# Sequence edits and predicted binding in a minibinder against a MarR family protein

The target is a MarR family protein from Eubacteriales.

Target sequence: MSAKDRTDELFGVLHYLKRARDLIPEIPGVPQGEFMMMHKIHCCLQEGECRGEQPGVKVSKLSARLGMSMPAVSQMLKSLQKKGLVTRTAATDDRRVVYVALTPAGEKIFSDAINRFLERVNAVAELFGEEKIQQITVLLEDLGRAMERVRKDQPEKF

Starting binder sequence: PSFSRQQFSFMADVILEAAKSKDPRIRKLLLIFFRLIFLAFIEEAEDEEEIEEFEEEYEKKYEEISKLAQ

In silico complex, binder last:
């Protein structure tokens, strides 16, 4: 088997990698960036629930966590607020500090999207089977190590 | 951070949330999907700096997801 034949096989496997990205949920009317924002708000609120951190997540914290500018975060939050998915509250002492939380509708849309993803993954599990899941785990780990070794041993060209 | 890095982080976070499932088959599949998605982003990376960013994020999230997949 030639080096070209091995390259063609690897390229075919990489095409299947794009299909794995297709399993990630999409919400009609909510661009992926806005869904990312909702997820980050959800995660930050879970971190604070045990400590009683209210009324929400600071916009500055979201900006830092997402690596987005404050104006970009603000613009996206305004879009989510118009859709009824988040609330925004200015701090009592400092109006420049804004807190954000998901509404009940926002929480439901988020949880529904995660559940749809889980249903897709479960459907794959049923079709593929536990035995093959175990086998492919080992093989993909081996493949990943081989690909990493090649990358380190051969400097990439533009 | 680049748009591709943000998208990778998003997909990793979705997988991390889903890995709270109690079904071991689901958790194993999610770890497989995470590896496949990482390789797809590495293949599309434009330079070594972006590759290093993806590798750093991958290692961080892989550890978190693996703990849930036990």
């Amino acid at each position: 088997m030639s080096a070209k034949d091995r390259t063609d096989e690897l390229f075919g496997v990489l095409h299947y990698l794009k299909r794995a990205r297709d399993l990630i949920p999409e919400i009609p009317g909510v661009p992926q960036g806005e869904f990312m924002m909702m997820h980050k708000i959800h995660c930050c609120l879970q971190e604070g629930e045990c400590r009683g951190e209210q009324p929400g997540v600071k916009v500055s914290k979201l900006s830092a966590r997402l690596g987005m500018s404050m104006p970009a975060v603000s613009q996206m939050l305004k879009s989510l607020q118009k859709k009824g998915l988040v609330t925004r509250t200015a701090a009592t002492d400092d109006r420049r500090v804004v807190y954000v939380a998901l509404t009940p509708a926002g929480e439901k849309i988020f949880s529904d999207a995660i559940n749809r993803f889980l249903e897709r993954v479960n459907a794959v599990a049923e079709l593929f089977g536990e035995e093959k899941i175990q086998q492919i785990t080992v093989l993909l780990e081996d493949l990943g190590r081989a690909m990493e070794r090649v990358r380190k041993d051969q400097p990439e060209k533009f | 951070p680049s748009f591709s890095r943000q998208q990778f982080s998003f997909m990793a976070d979705v997988i991390l949330e889903a890995a709270k499932s109690k079904d071991p088959r689901i958790r194993k599949l999610l770890l497989i999907f995470f590896r496949l998605i990482f390789l797809a982003f590495i293949e599309e990376a434009e330079d070594e700096e972006e590759i290093e960013e993806f590798e750093e994020e991958y290692e961080k999230k892989y550890e978190e997801i693996s703990k849930l997949a036990q």

Every structure and binding effect below is a model's prediction, and experiments may show something different.

## Trial 1: Leu29→Ile

The predicted effect of Leu29→Ile on binding is null, and the starting design remains the best design so far. Residue 29 lies on the binder's second helix, where Leu29 sits against the target's Val121, Val124, Ala125 and Ile133. Ile29 keeps all of these except Val124, while the binder's Arg25 loses its contact with the target's Glu130. The two side chains are equally large and equally greasy, which probably explains why the exchange costs so little.

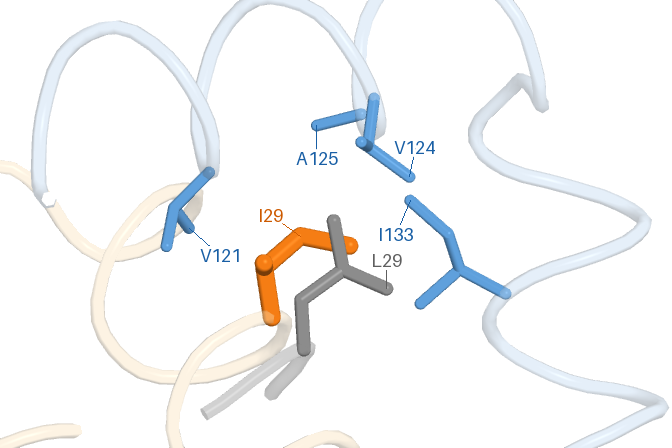
Close-up of Leu29→Ile with the target's Val121, Val124, Ala125 and Ile133; the old side chain is gray, the new one orange and the target's residues blue. The close-ups each come from a single predicted structure, whose polar contacts are dashed; the discussion ignores those that don't recur across predictions.

## Trial 2: Ile51→Tyr

Per the model, Ile51→Tyr probably leaves recognition of the target intact, so the best design so far does not change. Ile51, on the third helix, only grazes the target's Arg151. Tyr51 rests more fully against Arg151 and adds a hydrogen bond to the target's Glu148. Elsewhere, the binder's Ile26 loses its contact with Val121. The new polar contact looks reasonable for a tyrosine, but it brings no predicted gain, perhaps because this position lies at the margin of the interface.

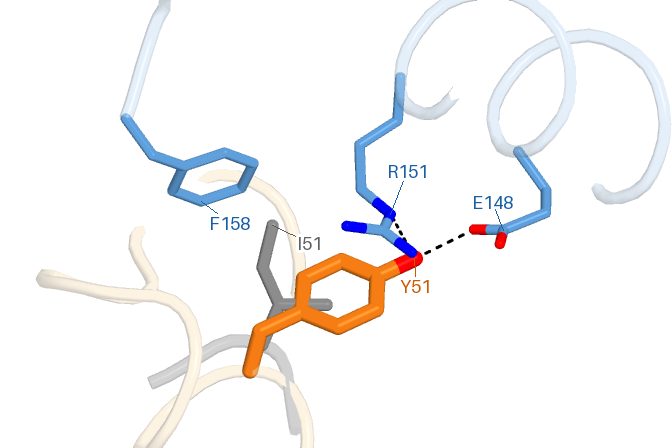
Close-up of Ile51→Tyr near the target's Glu148, Arg151 and Phe158, with the old binder laid onto the new pose.

## Trial 3: Phe33→Ala

Honestly, the Phe33→Ala mutant looks like a step backward in the predictions, and it is not carried forward. Phe33, on the second helix, fills a greasy patch formed by the target's Leu23, Val121 and Val124. Ala33 retains only a slight touch on Leu23, and the binder's Arg25 also loses Glu130. The likely reason is size: a single methyl group is too small to cover what the phenylalanine ring covered.

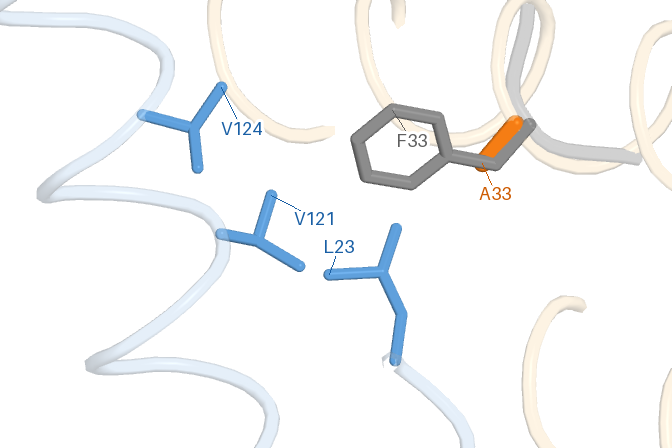
Close-up of Phe33→Ala with the target's Leu23, Val121 and Val124.

## Trial 4: Phe10→Val, Phe33→Met and Ile37→Ala

Phe10→Val, Phe33→Met and Ile37→Ala together: the predicted call is worse, and the best design so far stands. On the first helix, Phe10 touches the target's Ile24, Gln32, Phe35 and Met36; Val10 keeps only Phe35 and Met36. On the second, Met33 holds Leu23 and picks up Phe117 but gives up Val121 and Val124. Ala37 loses Ile37's contacts with Ala20 and Arg21. Lost greasy surface probably contributes, though the trial cannot say which edit matters most.

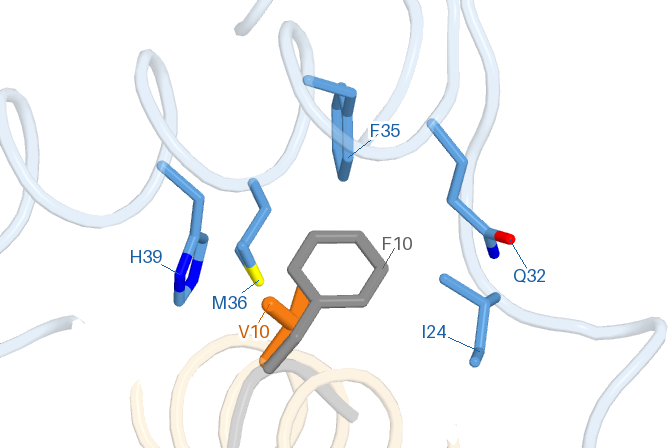
Close-up of Phe10→Val with the target's Ile24, Gln32, Phe35, Met36 and His39.

## Trial 5: Val14→Ile

Following Val14→Ile, the modelled complex shows improved binding, and this edit is carried forward into a new best design so far. Val14, on the first helix, touches the target's Pro25 and Phe117. Ile14 keeps Phe117, gives up Pro25 and reaches Ile24, Phe35 and Ile114. Nearby, the binder's Glu17 gains contact with the target's His39, while Asp13 loses its salt bridge with Lys40. The extra carbon probably lets residue 14 fill more of this greasy pocket.

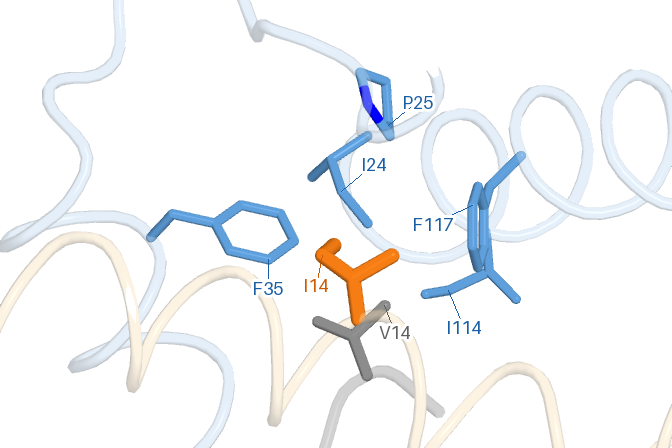
Close-up of Val14→Ile with the target's Ile24, Pro25, Phe35, Ile114 and Phe117.

## Trial 6: Gln7→Glu, Ser21→Gly and Ile42→Leu

Probably, the combination of Gln7→Glu, Ser21→Gly and Ile42→Leu leaves the binder binding the target far less tightly, and the best design so far is kept. Glu7 forms a salt bridge with the target's Arg21, where Gln7 had only a light touch on Gln32. Gly21 gives up a faint contact with Leu118, and residue 42 meets no target residue before or after. Elsewhere, Ile14 exchanges Ile24 for His39, Glu17 loses its hydrogen bond to His39, and Arg25 loses Glu130. These contacts do not explain so large a predicted drop, and no single edit can be blamed.

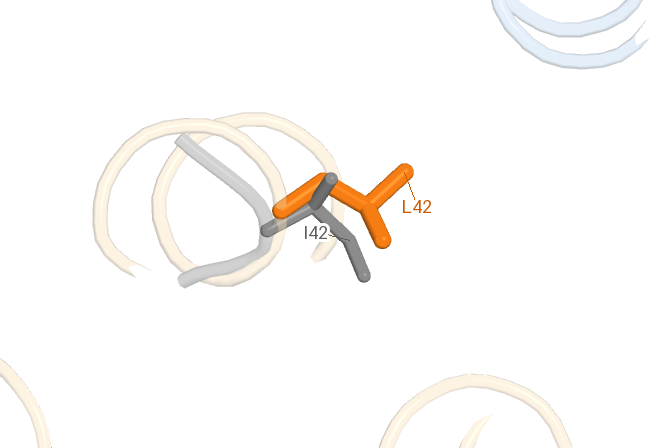
Close-up of Ile42→Leu, with the old binder laid onto the new pose and no target residue close enough to be drawn.

## Trial 7: Ala40→Gly

The predicted effect of Ala40→Gly on binding is null, and the best design so far holds. Ala40, late in the second helix, lies against the target's Leu17; Gly40 makes only slight contact with Lys18 and Arg21. The binder's Glu44 also loses its salt bridge with Lys18, and Ile32 loses Ile136, while Arg25 gains Ile133. Ala40 is already small, so probably little contact was at stake.

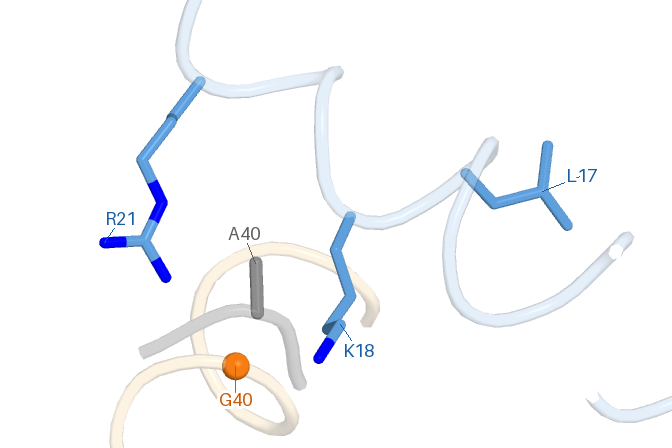
Close-up of Ala40→Gly with the target's Leu17, Lys18 and Arg21.

## Trial 8: Ile14→Leu

Per the model, Ile14→Leu probably impairs recognition of the target, so Ile14 stays in the best design so far. Leu14 keeps Ile24 and regains Pro25 but loses the target's Phe35, Ile114 and Phe117. Glu17 also loses its packing against His39, Phe110 and Ile114. New polar contacts appear elsewhere, including a salt bridge from Asp13 to Lys40, without rescuing the prediction. Leucine matches isoleucine in size and greasiness, so the difference probably lies in where the side chain branches.

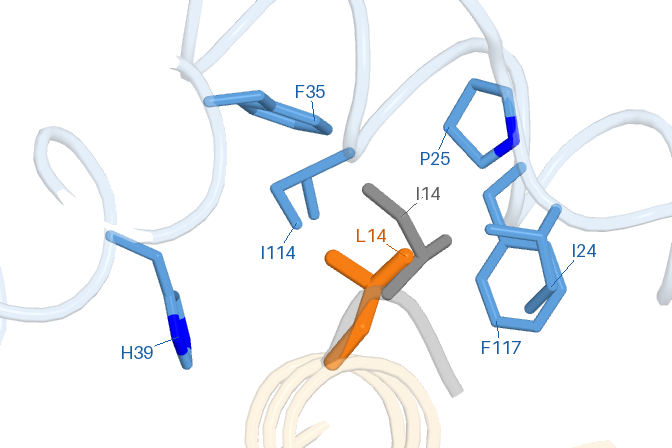
Close-up of Ile14→Leu with the target's Ile24, Pro25, Phe35, His39, Ile114 and Phe117.

## Trial 9: Ile15→Val

Honestly, the Ile15→Val mutant looks like a step backward in the predictions, and the best design so far is unchanged. Residue 15, on the first helix, touches the target's Phe117 with either side chain. The visible losses are at its neighbors: Phe10 no longer reaches Ile24, and Glu17 loses its hydrogen bond to His39 and its contact with Phe110. Valine is one carbon shorter, so it probably fills the space beside Phe117 less well.

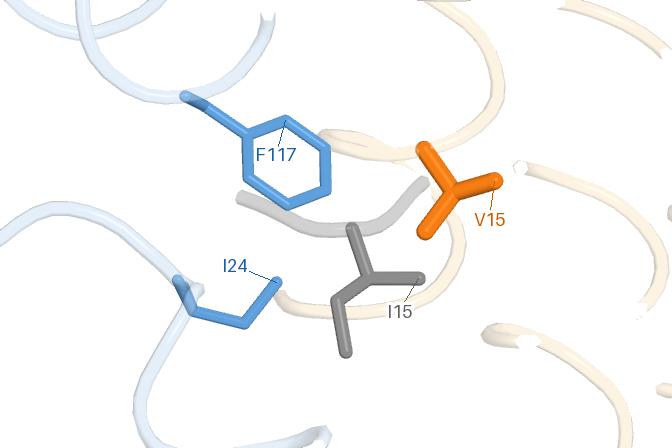
Close-up of Ile15→Val with the target's Ile24 and Phe117.

## Trial 10: Ile51→Arg

Ile51→Arg: the predicted call is worse, and the edit is dropped. In the best design so far, Ile51 makes no lasting contact with the target. Arg51 lies against the target's Arg151, placing two positive charges close together. Farther away, Phe10 loses Ile24, Glu17 loses its hydrogen bond to His39, and Ile37 loses Ala20. Repulsion between the like charges is the likely problem, which fits with uncharged Tyr51 having been neutral in the earlier background.

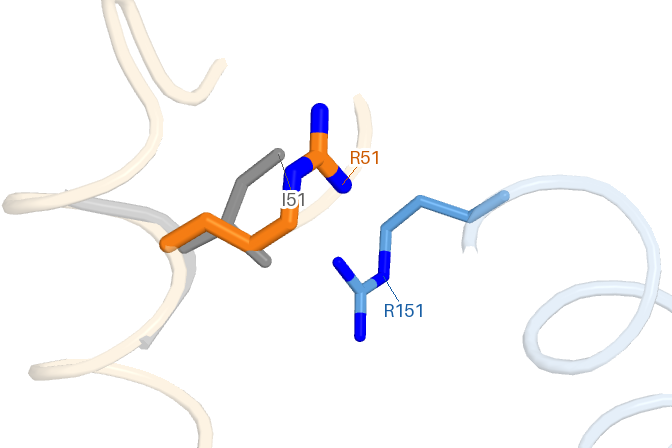
Close-up of Ile51→Arg beside the target's Arg151, with the old binder laid onto the new pose.

## Trial 11: Arg25→Thr, Lys28→Leu and Phe33→Tyr

Following Arg25→Thr, Lys28→Leu and Phe33→Tyr, the modelled complex shows impaired binding, and the best design so far is retained. All three sit on the second helix. Thr25 still touches the target's Glu130 but loses Arg25's salt bridge with Glu126 and hydrogen bond to Asn122. Leu28 loses Lys28's hydrogen bond to Gln134 and keeps only light contacts. Tyr33 holds Leu23 and Val121, trading Val124 for Phe117. Losing polar and charged partners probably hurts, but the edits cannot be separated.

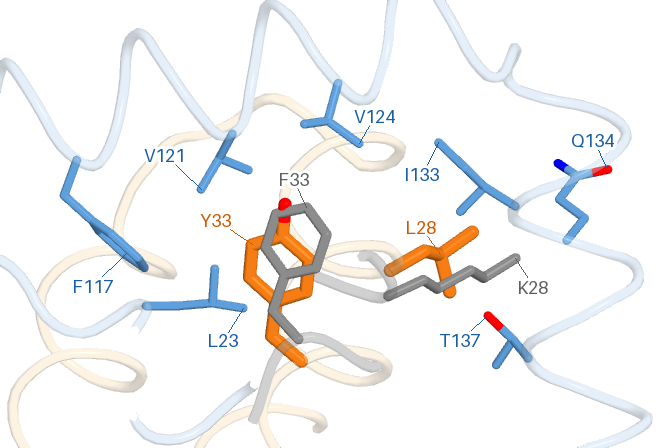
Close-up of Phe33→Tyr and Lys28→Leu with the target's Leu23, Phe117, Val121, Val124, Ile133, Gln134 and Thr137.

## Trial 12: Ala40→Gln

Probably, Ala40→Gln leaves the binder binding the target just as tightly, and the best design so far does not move. Gln40 leaves Leu17 and lies against the target's Arg21 instead. Glu44 loses its salt bridge with Lys18, as it did with Gly40, again at no predicted cost. A longer polar side chain is probably acceptable here because it finds a polar neighbor in Arg21.

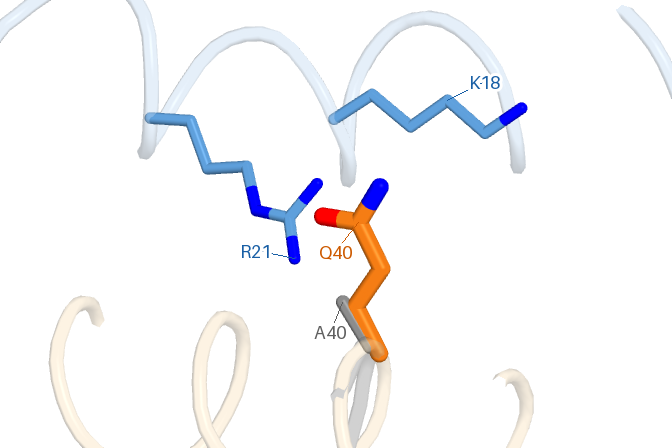
Close-up of Ala40→Gln with the target's Lys18 and Arg21, with the old binder laid onto the new pose.

## Trial 13: Phe33→Arg

The predicted effect of Phe33→Arg on binding is strongly unfavorable, and Phe33 remains in the best design so far. The side chain of Arg33 hydrogen-bonds to the backbone of the target's Lys18 and Ala20 and still touches Leu23, but contact with Val121 and Val124 is gone. On the first helix, Phe10 and Ile14 both lose Ile24. A positive charge is probably a poor fit for this greasy patch, and the new hydrogen bonds do not make up for it.

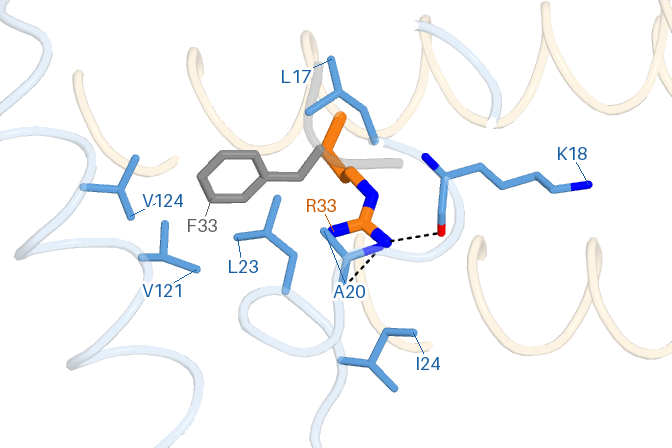
Close-up of Phe33→Arg with the target's Leu17, Lys18, Ala20, Leu23, Ile24, Val121 and Val124.

## Trial 14: Ile15→Met, Glu17→Leu and Leu29→Trp

Per the model, Ile15→Met, Glu17→Leu and Leu29→Trp together probably impair recognition of the target, and none is carried forward. Met15 still touches Phe117, and Trp29 keeps all four of Leu29's contacts. The clearest change is at residue 17: Glu17 hydrogen-bonds to the target's His39 and lies against His39, Phe110 and Ile114, whereas Leu17 only brushes Ile114. Leucine cannot replace that hydrogen bond, a plausible contributor, though the trial does not isolate it.

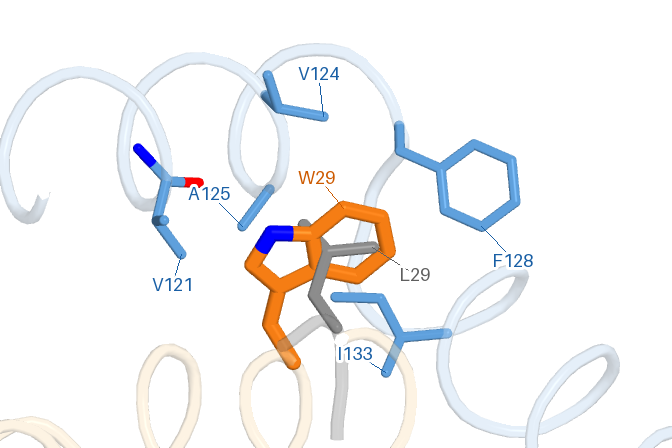
Close-up of Leu29→Trp with the target's Val121, Val124, Ala125, Phe128 and Ile133.

## Trial 15: Ser9→Arg, Phe33→Arg and Leu36→Tyr

Honestly, the Ser9→Arg, Phe33→Arg and Leu36→Tyr mutant looks like a large step backward in the predictions, and the best design so far stays in place. The binder's modelled pose shifts. Arg9 loses a slight contact with Met36, Arg33 makes only faint contacts, and Tyr36 keeps the target's Leu17 but loses Ala20. Phe33→Arg alone was also predicted to be far worse, so its charge probably accounts for much of the damage; the share of the other two is unknown.

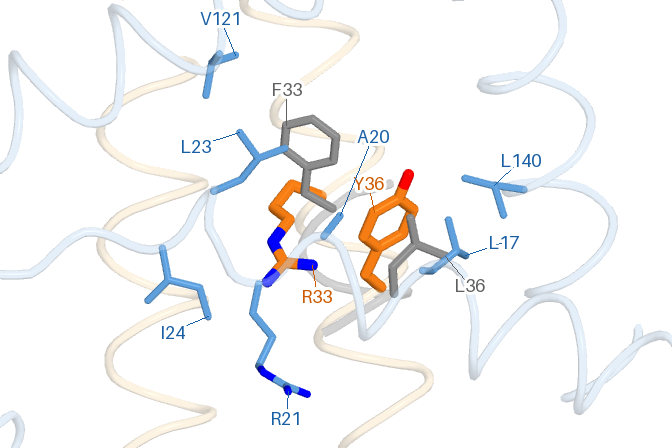
Close-up of Phe33→Arg and Leu36→Tyr with the target's Leu17, Ala20, Arg21, Leu23, Ile24, Val121 and Leu140.

## Trial 16: Phe10→Tyr, Ile14→Tyr and Ile51→Leu

Phe10→Tyr, Ile14→Tyr and Ile51→Leu together: the predicted call is no difference, and the best design so far carries on unaltered. Tyr10 keeps every contact of Phe10. Tyr14 keeps those of Ile14 and adds the target's Pro25 and Ala113. Residue 51 stays clear of the target. Tyrosine's broad ring probably preserves the greasy contacts at 10 and 14, although opposing effects could be hidden within the set.

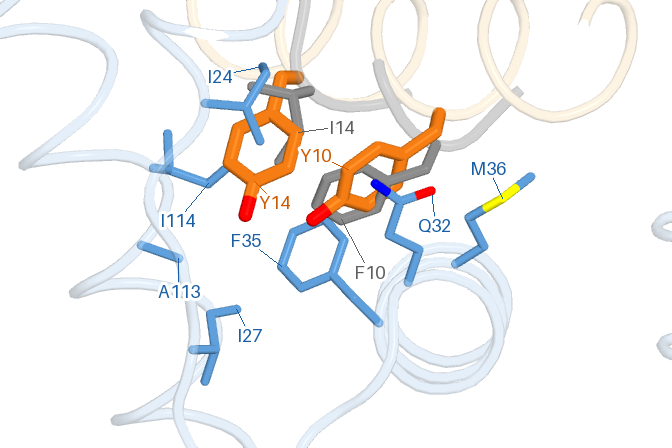
Close-up of Ile14→Tyr and Phe10→Tyr with the target's Ile24, Ile27, Gln32, Phe35, Met36, Ala113 and Ile114.

## Trial 17: Phe3→Tyr, Asp13→Thr and Phe33→Ile

Following Phe3→Tyr, Asp13→Thr and Phe33→Ile, the modelled complex shows improved binding, and all three edits enter the new best design so far. Residue 3 makes no lasting target contact in either form. Thr13 gives up Asp13's hydrogen bond to the target's His39 but still touches His39 and adds Met36. Ile33 keeps Leu23 and Val121 while losing Val124. Elsewhere, Phe10 gains Ile27 and Ser21 gains Leu118. The contacts do not clearly explain the gain, and it cannot be assigned to any one edit.

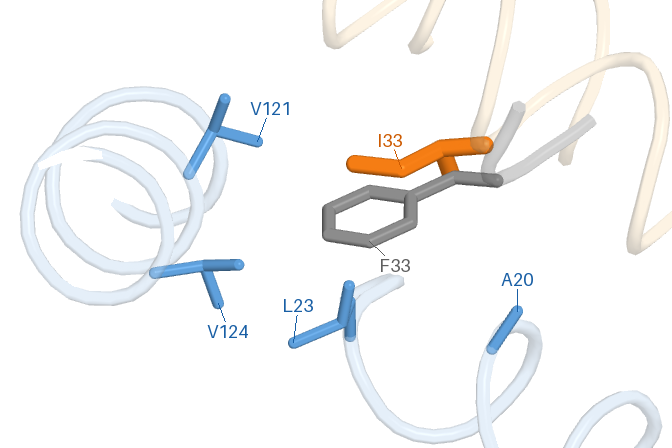
Close-up of Phe33→Ile with the target's Ala20, Leu23, Val121 and Val124.

## The best design overall

The best design overall is the one from trial 17. It carries Phe3→Tyr, Asp13→Thr, Val14→Ile and Phe33→Ile, and is predicted to bind far better than the starting design.

Final binder sequence: PSYSRQQFSFMATIILEAAKSKDPRIRKLLLIIFRLIFLAFIEEAEDEEEIEEFEEEYEKKYEEISKLAQ

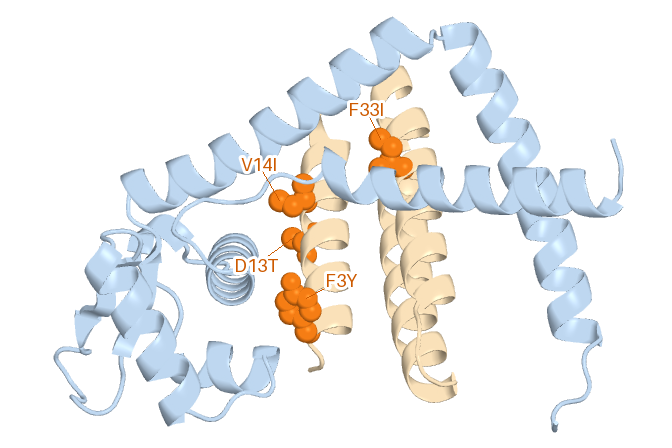
The whole final complex, with the target in pale blue, the binder in pale orange and the side chains that differ from the start as orange spheres.

## What this target wants from a binder

The predictions favor a greasy core carried by two binder helices. On the first, position 14 favors isoleucine over valine or leucine, against the target's Ile24, Phe35, Ile114 and Phe117; tyrosine is tolerated in combination. Position 15 favors isoleucine over valine. Position 10 suits a large aromatic side chain, with phenylalanine and tyrosine both compatible with good predictions.

On the second helix, position 33 needs a sizeable greasy side chain against Leu23 and Val121. Phenylalanine serves, and isoleucine is part of the best set; alanine is too small, and arginine is the change to avoid most. Position 29 accepts leucine or isoleucine.

Polar partners matter around this core, with less certainty. Glu17 pairs with the target's His39, and Lys28 with Gln134; replacing either coincided with worse predictions, but only alongside other edits. Position 40 is permissive, accepting alanine, glycine or glutamine. Position 51 tolerates uncharged side chains, but a positive charge facing the target's Arg151 is best avoided.